User: The target is a PadR family transcriptional regulator.
Target sequence: MKRDDRKTIRGKGWKRTTSIALDKYTAISSAILEVLTTEPMSFSDVVRGVKRRVKSFSGSIAWYTITCLRELESQKKIIRHKTKPVGYTKKNS
Starting binder: QNKLRRWLREFLWFAVEAGFSKKDAKAAGKILMTEAKAMLAKGEDDMPKMEGAEEVEESEEERELLQVEEELMKEMLQ

Computed backbone of the complex, before any changes:
């Protein structure tokens, strides 16, 4: 199947949804999972790590990252921590 | 400028719905605005698409986010 399919993402309390190109979802979500460890990372640290991994990305990495983080959290592949600032960890050991 | 403000407004709502505090949302919004300004200079507009009909709701949270939006517009466009 071609890579022009889209991924639909819902926020926790959202009344609307967000869609992004499937290839962008795959690239960003894979980069997130490579960047995260068991030590909490801030959102800006995650964005920085993703930028280093997706060199030729078109679009706002910050916006695609927050979208993909939300989806990965809903799939229980990552954990969002209510730290100051907010932190993220990979779920698996 | 109008497109930038629209992106920022949508992004801040997105961040809060994703569980960000106002401080975390503002910090993330600064990153977004830096990227968006560079994208607009190149004529790019590739951002996630919001879908669905939405009812506008007045709330203290909405008012607080509009304040964050205005602060960032002043800080990042001056």
């Amino acid at each position: 199947m071609k890579r022009d399919d889209r991924k639909t993402i819902r926020g926790k309390g959202w009344k609307r949804t967000t869609s992004i190109a499937l290839d962008k979802y795959t690239a960003i979500s894979s980069a997130i999972l490579e960047v995260l460890t068991t030590e909490p990372m801030s959102f800006s640290d995650v964005v920085r790590g993703v930028k280093r991994r997706v060199k030729s990305f078109s679009g706002s990495i910050a916006w695609y990252t927050i979208t993909c983080l939300r989806e990965l959290e809903s799939q229980k592949k990552i954990i969002r921590h209510k730290t100051k600032p907010v932190g993220y960890t990979k779920k698996n050991s | 400028q109008n497109k930038l403000r629209r992106w920022l407004r949508e992004f801040l709502w997105f961040a809060v719905e994703a569980g960000f505090s106002k401080k975390d949302a503002k910090a993330a919004g600064k990153i977004l605005m830096t990227e968006a300004k560079a994208m607009l200079a190149k004529g790019e507009d590739d951002m996630p698409k919001m879908e669905g009909a939405e009812e506008v709701e007045e709330s203290e949270e909405e008012r607080e986010l509009l304040q964050v939006e205005e602060e960032l517009m002043k800080e990042m466009l001056q």

Expert: The structures and binding outcomes here are all computed predictions, not experimental measurements.

User: What happens on changing binder phenylalanine 14 to isoleucine, glutamate 54 to glutamine and glutamate 57 to arginine?

Expert: Phe14 packs against target Thr18, Ile66 and Thr67, while the glutamates contribute little. The calculation has no clear preference, so the starting design remains the reference. Ile14 meets target Trp14, Trp63 and Ile66, suggesting that a smaller hydrophobic group can serve here.

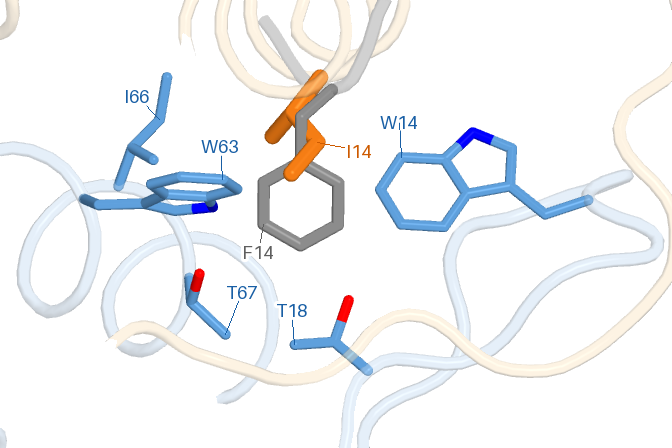
Phenylalanine 14 to isoleucine near target Trp63 and Ile66, with the old side chain gray, the new orange and target residues blue. Only one of the repeated predictions is pictured each time, with dashes for its possible hydrogen bonds; the text goes by what most predictions agree on, which may be fewer bonds.

User: And glutamate 17 to tyrosine, glutamate 35 to aspartate and glutamate 54 to lysine?

Expert: Glu17 touches target Trp14. Glu35 pairs with target Lys51 and hydrogen-bonds to Ser60 and the backbone of Ile61 and Ala62. This candidate is disfavored by the calculation. Tyr17 keeps its contact, but Asp35 loses target Ile61, perhaps because it is one carbon shorter.

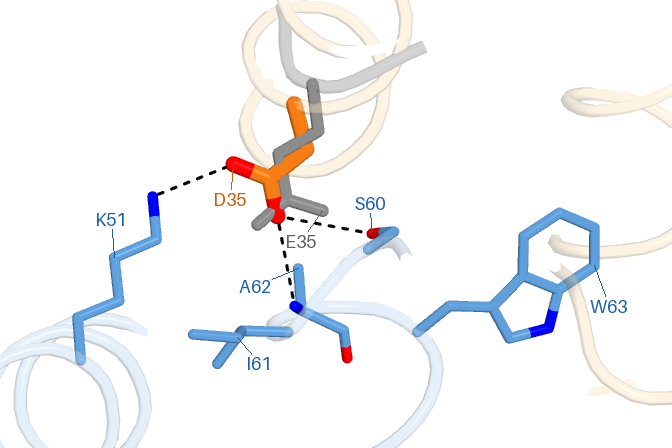
Glutamate 35 to aspartate beside target Lys51, Ser60 and Ile61.

User: What about phenylalanine 20 to methionine, lysine 49 to serine and alanine 53 to proline?

Expert: Phe20 rests on target Phe43, Ile66 and Val86, and Lys49 pairs backbones with target Ser19. The calculation disfavors the set. Met20 misses Val86, and Ser49 trades the pairing for a bond to target Thr18; either could matter.

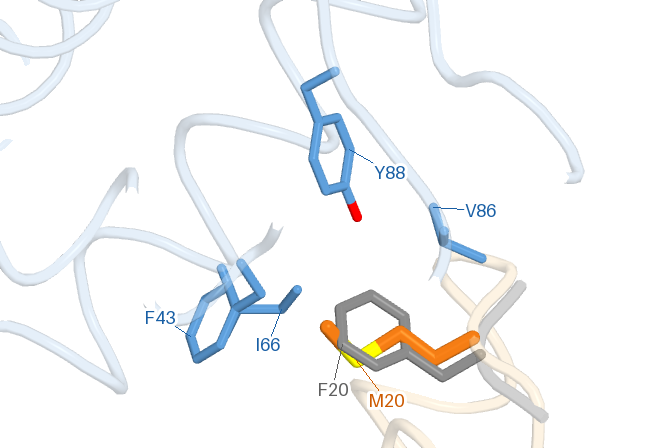
Phenylalanine 20 to methionine among target Phe43, Ile66 and Val86.

User: Phenylalanine 11 to tyrosine, glutamate 35 to serine, lysine 49 to asparagine and glutamate 57 to isoleucine?

Expert: Phe11 lies against target Trp63 and Ile66, and Glu35 holds its polar network. These substitutions are strongly disfavored. Tyr11 loses Ile66, and Ser35 retains only its bond to target Ser60, probably too short to span the rest.

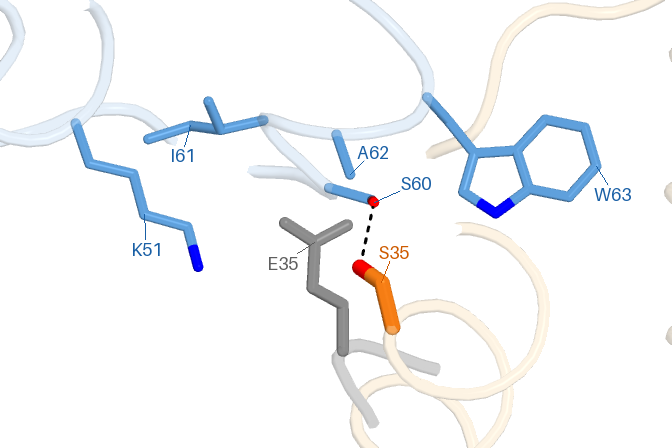
Glutamate 35 to serine near target Lys51, Ser60 and Ala62.

User: How about tryptophan 13 to leucine, alanine 18 to glutamate, aspartate 24 to glutamate and lysine 49 to valine?

Expert: Trp13 has no steady partner, Ala18 touches target Ile66 and Arg70, Asp24 bonds to target Val86, and Lys49 sits near target Arg6. The calculation favors this candidate, which becomes the reference. Glu18 forms salt bridges with target Arg70 and Arg80 and a hydrogen bond to Tyr88. Leu13 reaches target Arg16, Glu24 adds target Pro85, and Val49 removes a like-charge pairing. Better charge matching plausibly helps, though no substitution is isolated.

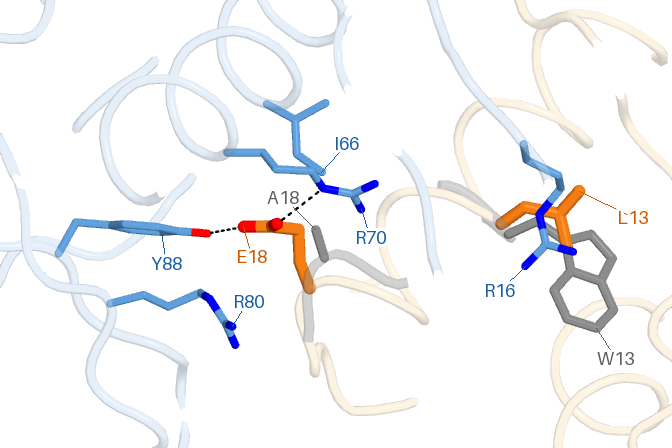
Alanine 18 to glutamate and tryptophan 13 to leucine, with target Arg16, Arg70 and Arg80.

User: Next, glutamate 17 to glutamine, phenylalanine 20 to tyrosine and glutamate 44 to asparagine?

Expert: Glu17 now bridges target Arg16 and Arg70, Phe20 occupies its hydrophobic patch, and Glu44 grazes target Ser58. The result is disfavored. Neutral Gln17 loses both salt bridges, and Tyr20 exchanges its packing for a hydrogen bond to target Tyr88, probably a poor trade.

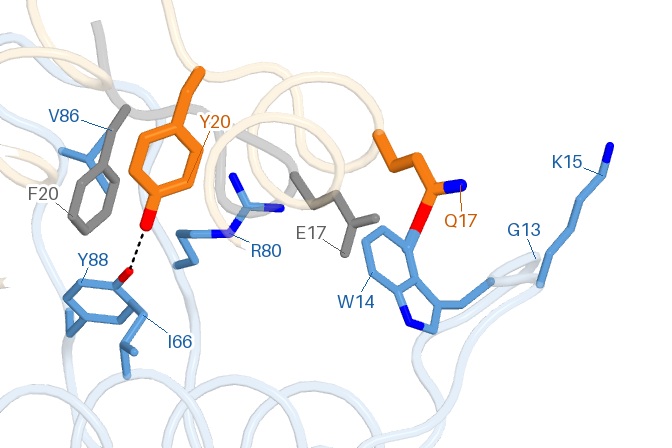
Phenylalanine 20 to tyrosine and glutamate 17 to glutamine, with target Trp14, Val86 and Tyr88.

User: Suppose glutamate 17 to glutamine comes with aspartate 46 to threonine and glycine 52 to glutamate?

Expert: Besides Glu17's bridges, Asp46 pairs with target Lys24 and bonds to Tyr64; Gly52 skims target Lys15. The calculation disfavors this combination. None of the replacements makes firm contact, and the lost salt bridges are a likely cost.

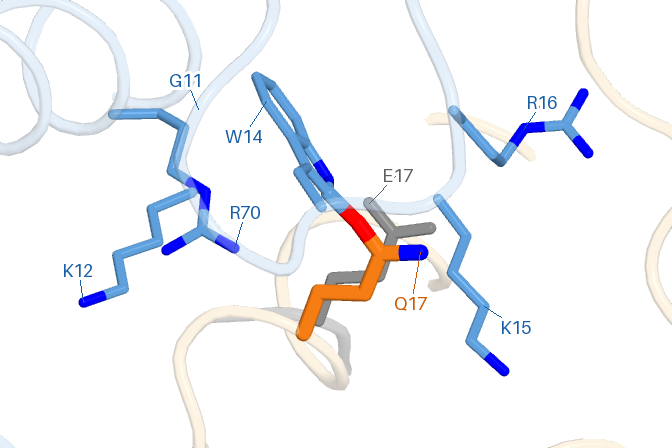
Glutamate 17 to glutamine near target Arg16 and Arg70.

User: Glycine 19 to isoleucine with leucine 32 to serine?

Expert: Gly19, in a loop, brushes target Val86, and Leu32 packs against target Trp63. The pair is heavily disfavored. No reliable bound arrangement emerges, so contacts cannot explain it. Isoleucine might strain the loop, or serine might remove needed hydrophobic surface.

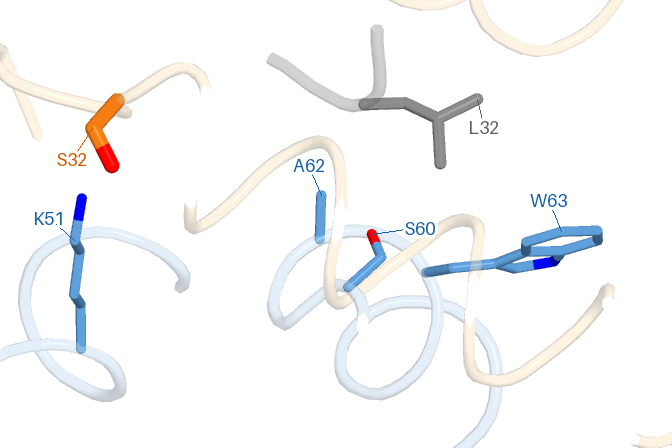
Leucine 32 to serine near target Trp63, with the candidate overlaid on the reference's pose.

User: What of phenylalanine 14 to asparagine, glutamate 18 to alanine and alanine 28 to leucine?

Expert: Phe14 contacts target Ile66, Thr67 and Arg70, Glu18 bridges two target arginines, and Ala28 touches target Phe43. The calculation strongly disfavors these substitutions. Ala18 loses the bridges and polar Asn14 leaves Ile66. Leu28 keeps Phe43 but may crowd it, since binder Phe11 and Phe20 both lose that contact.

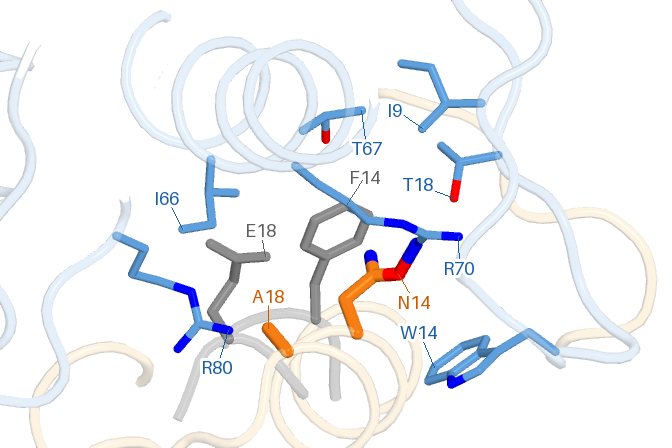
Phenylalanine 14 to asparagine and glutamate 18 to alanine, with target Ile66, Arg70 and Arg80.

User: And glutamate 10 to arginine, phenylalanine 14 to alanine and glutamate 58 to leucine?

Expert: Glu10 leans on target Trp63, Phe14 covers target Ile66, Thr67 and Arg70, and Glu58 has no steady partner. This set is favored and becomes the reference. Ala14 keeps Ile66, so the ring appears dispensable. Arg10 stays on Trp63, possibly adding a cation–π attraction, and binder Phe11 gains target Ala62.

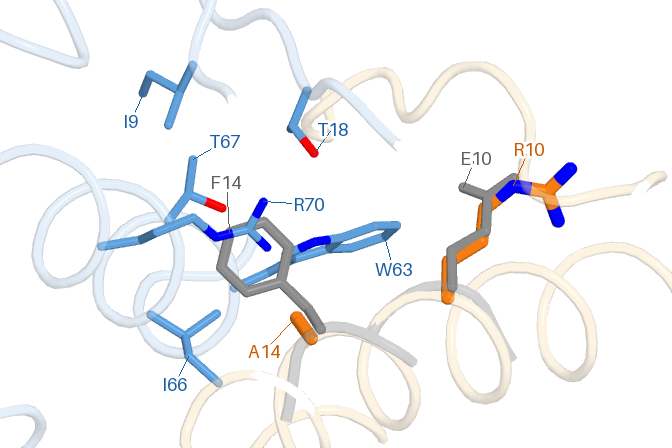
Phenylalanine 14 to alanine and glutamate 10 to arginine, with target Trp63 and Ile66.

User: Alanine 15 to glutamate, phenylalanine 20 to tyrosine and glutamate 35 to serine?

Expert: Ala15 grazes target Ile66, Phe20 sits on target Phe43, Ile66 and Val86, and Glu35 reaches target Lys51. The calculation disfavors this by a wide margin. Glu15 gains salt bridges to target Arg70 and Arg80, but the binder shifts, Tyr20 leaves Phe43 and Ile66, and Ser35 loses Lys51. The new bridges apparently cannot compensate.

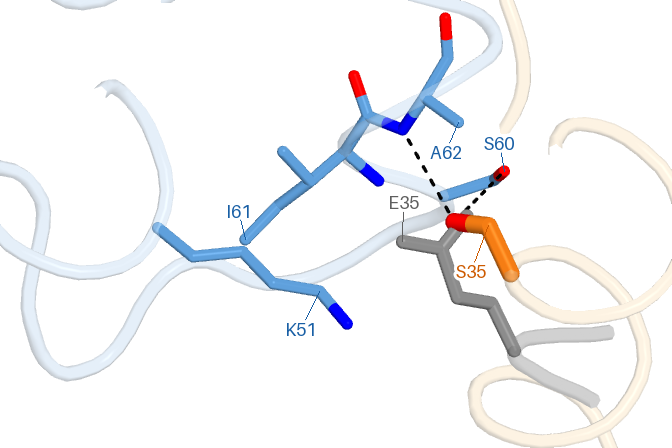
Glutamate 35 to serine beside target Lys51, Ser60 and Ile61.

User: How do glutamate 57 to proline and leucine 65 to methionine fare?

Expert: Glu57 only skims target Lys15 and Arg16, and Leu65 makes no lasting contact. The calculation favors the pair, making it the reference. Neither adds a contact, leaving the gain largely unexplained. Proline may stiffen the loop, where binder Val56 now bonds to target Arg16.

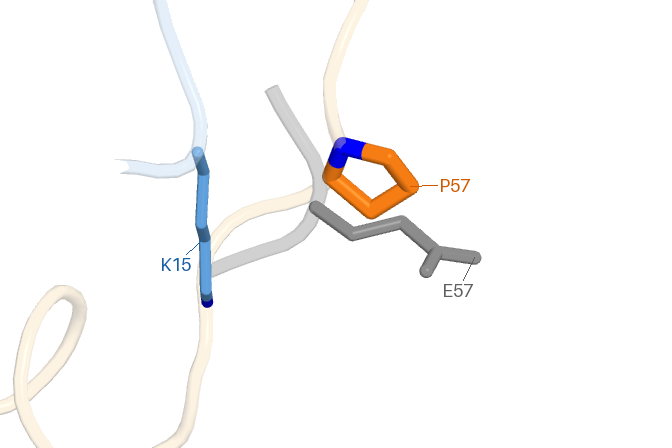
Glutamate 57 to proline near target Lys15.

User: Glutamate 18 to asparagine and glutamate 35 to lysine?

Expert: Glu18 pairs with target Arg70, and Glu35 bonds to target Ser60, Ile61 and Ala62. This candidate is strongly disfavored. Asn18 loses the salt bridge, and Lys35 loses the hydrogen bonds, presumably because lysine cannot accept them from backbone amides.

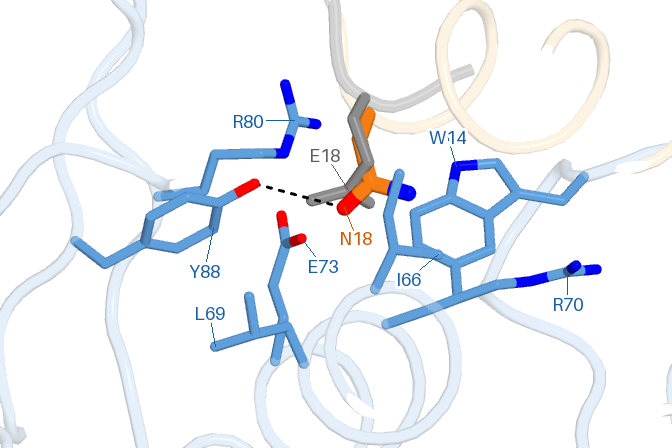
Glutamate 18 to asparagine near target Arg70, Arg80 and Tyr88.

User: What about tryptophan 7 to tyrosine, phenylalanine 11 to leucine and glutamate 24 to glutamine?

Expert: Trp7 packs on target Trp63, Phe11 spans target Phe43, Ala62, Trp63 and Ile66, and Glu24 meets target Pro85 and Val86. The calculation heavily disfavors these substitutions. Gln24 keeps its contacts, but Tyr7 loses Trp63 and Leu11 loses Phe43 and Ala62, suggesting that the smaller side chains underfill this surface.

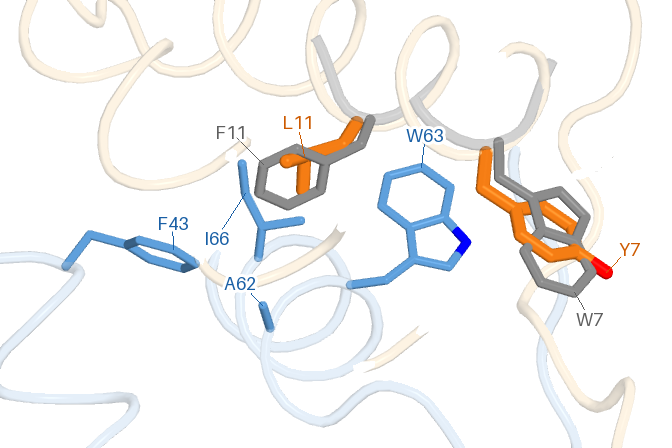
Phenylalanine 11 to leucine and tryptophan 7 to tyrosine, with target Phe43 and Trp63.

User: Leucine 13 to tryptophan, glutamate 35 to valine and glutamate 44 to arginine?

Expert: Leu13 touches target Arg16, Glu35 bonds to target Ser60 through Ala62, and Glu44 brushes target Ser58. The outcome is strongly disfavored. Trp13 and Arg44 keep similar contacts, whereas Val35 merely touches Ser60, so its missing hydrogen bonds are the likeliest cause.

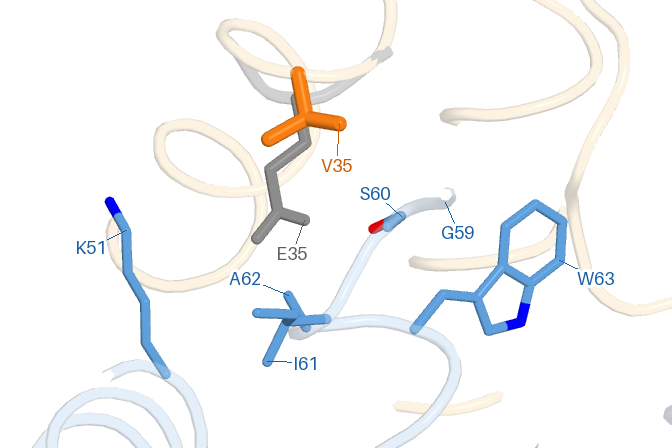
Glutamate 35 to valine beside target Ser60, Ile61 and Ala62.

User: And leucine 32 to phenylalanine, glycine 52 to isoleucine and alanine 53 to isoleucine?

Expert: Leu32 meets target Trp63, Gly52 bonds through its backbone to target Arg16, and Ala53 grazes that arginine. Favored by the calculation, this becomes the reference. Phe32 covers target Ser60 as well as Trp63. Ile52 loses the Arg16 bond, but Ile53 pairs backbones with target Lys15. Broader packing and longer strand pairing may both contribute.

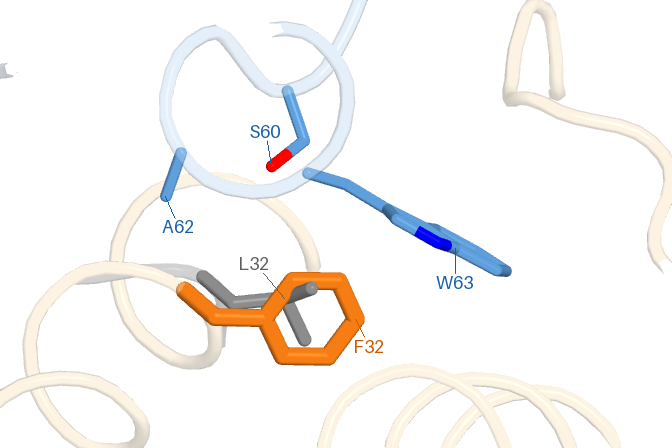
Leucine 32 to phenylalanine against target Ser60 and Trp63.

User: Which design is best overall, and what does this target want?

Expert: That last candidate, which the calculation favors greatly over the start.
Final binder: QNKLRRWLRRFLLAAVEEGFSKKEAKAAGKIFMTEAKAMLAKGEDDMPVMEIIEEVPLSEEEREMLQVEEELMKEMLQ

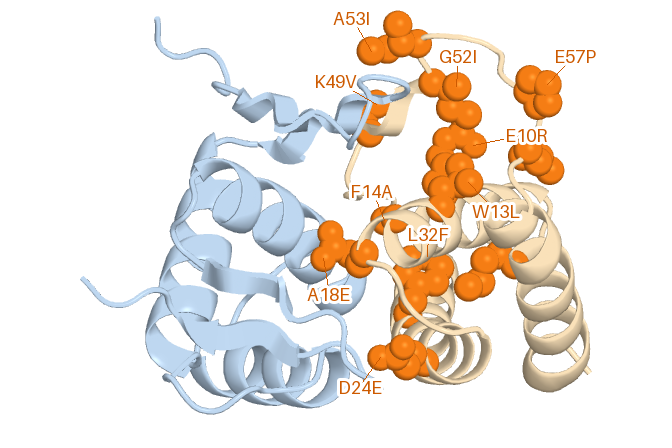
The final complex, with the target pale blue, the binder pale orange and substituted side chains as orange spheres.

The predictions favor aromatic binder residues at 7, 11, 20 and 32 over the target's Phe43, Trp63 and Ile66, while alanine suffices at 14. They favor glutamate at 35 for target Lys51 and the Ser60 to Ala62 stretch, glutamates at 17 and 18 for target Arg16, Arg70 and Arg80, and aspartate at 46 for target Lys24. Binder residues 49, 51 and 53 pair backbones with target Ser19, Thr17 and Lys15.

The predictions argue against shortening or replacing Glu35, neutralizing the other acidic anchors, shrinking Trp7 or Phe11, and adding hydroxyls at 11, 20 or 32. Because substitutions always come in groups, each single-position preference is an inference.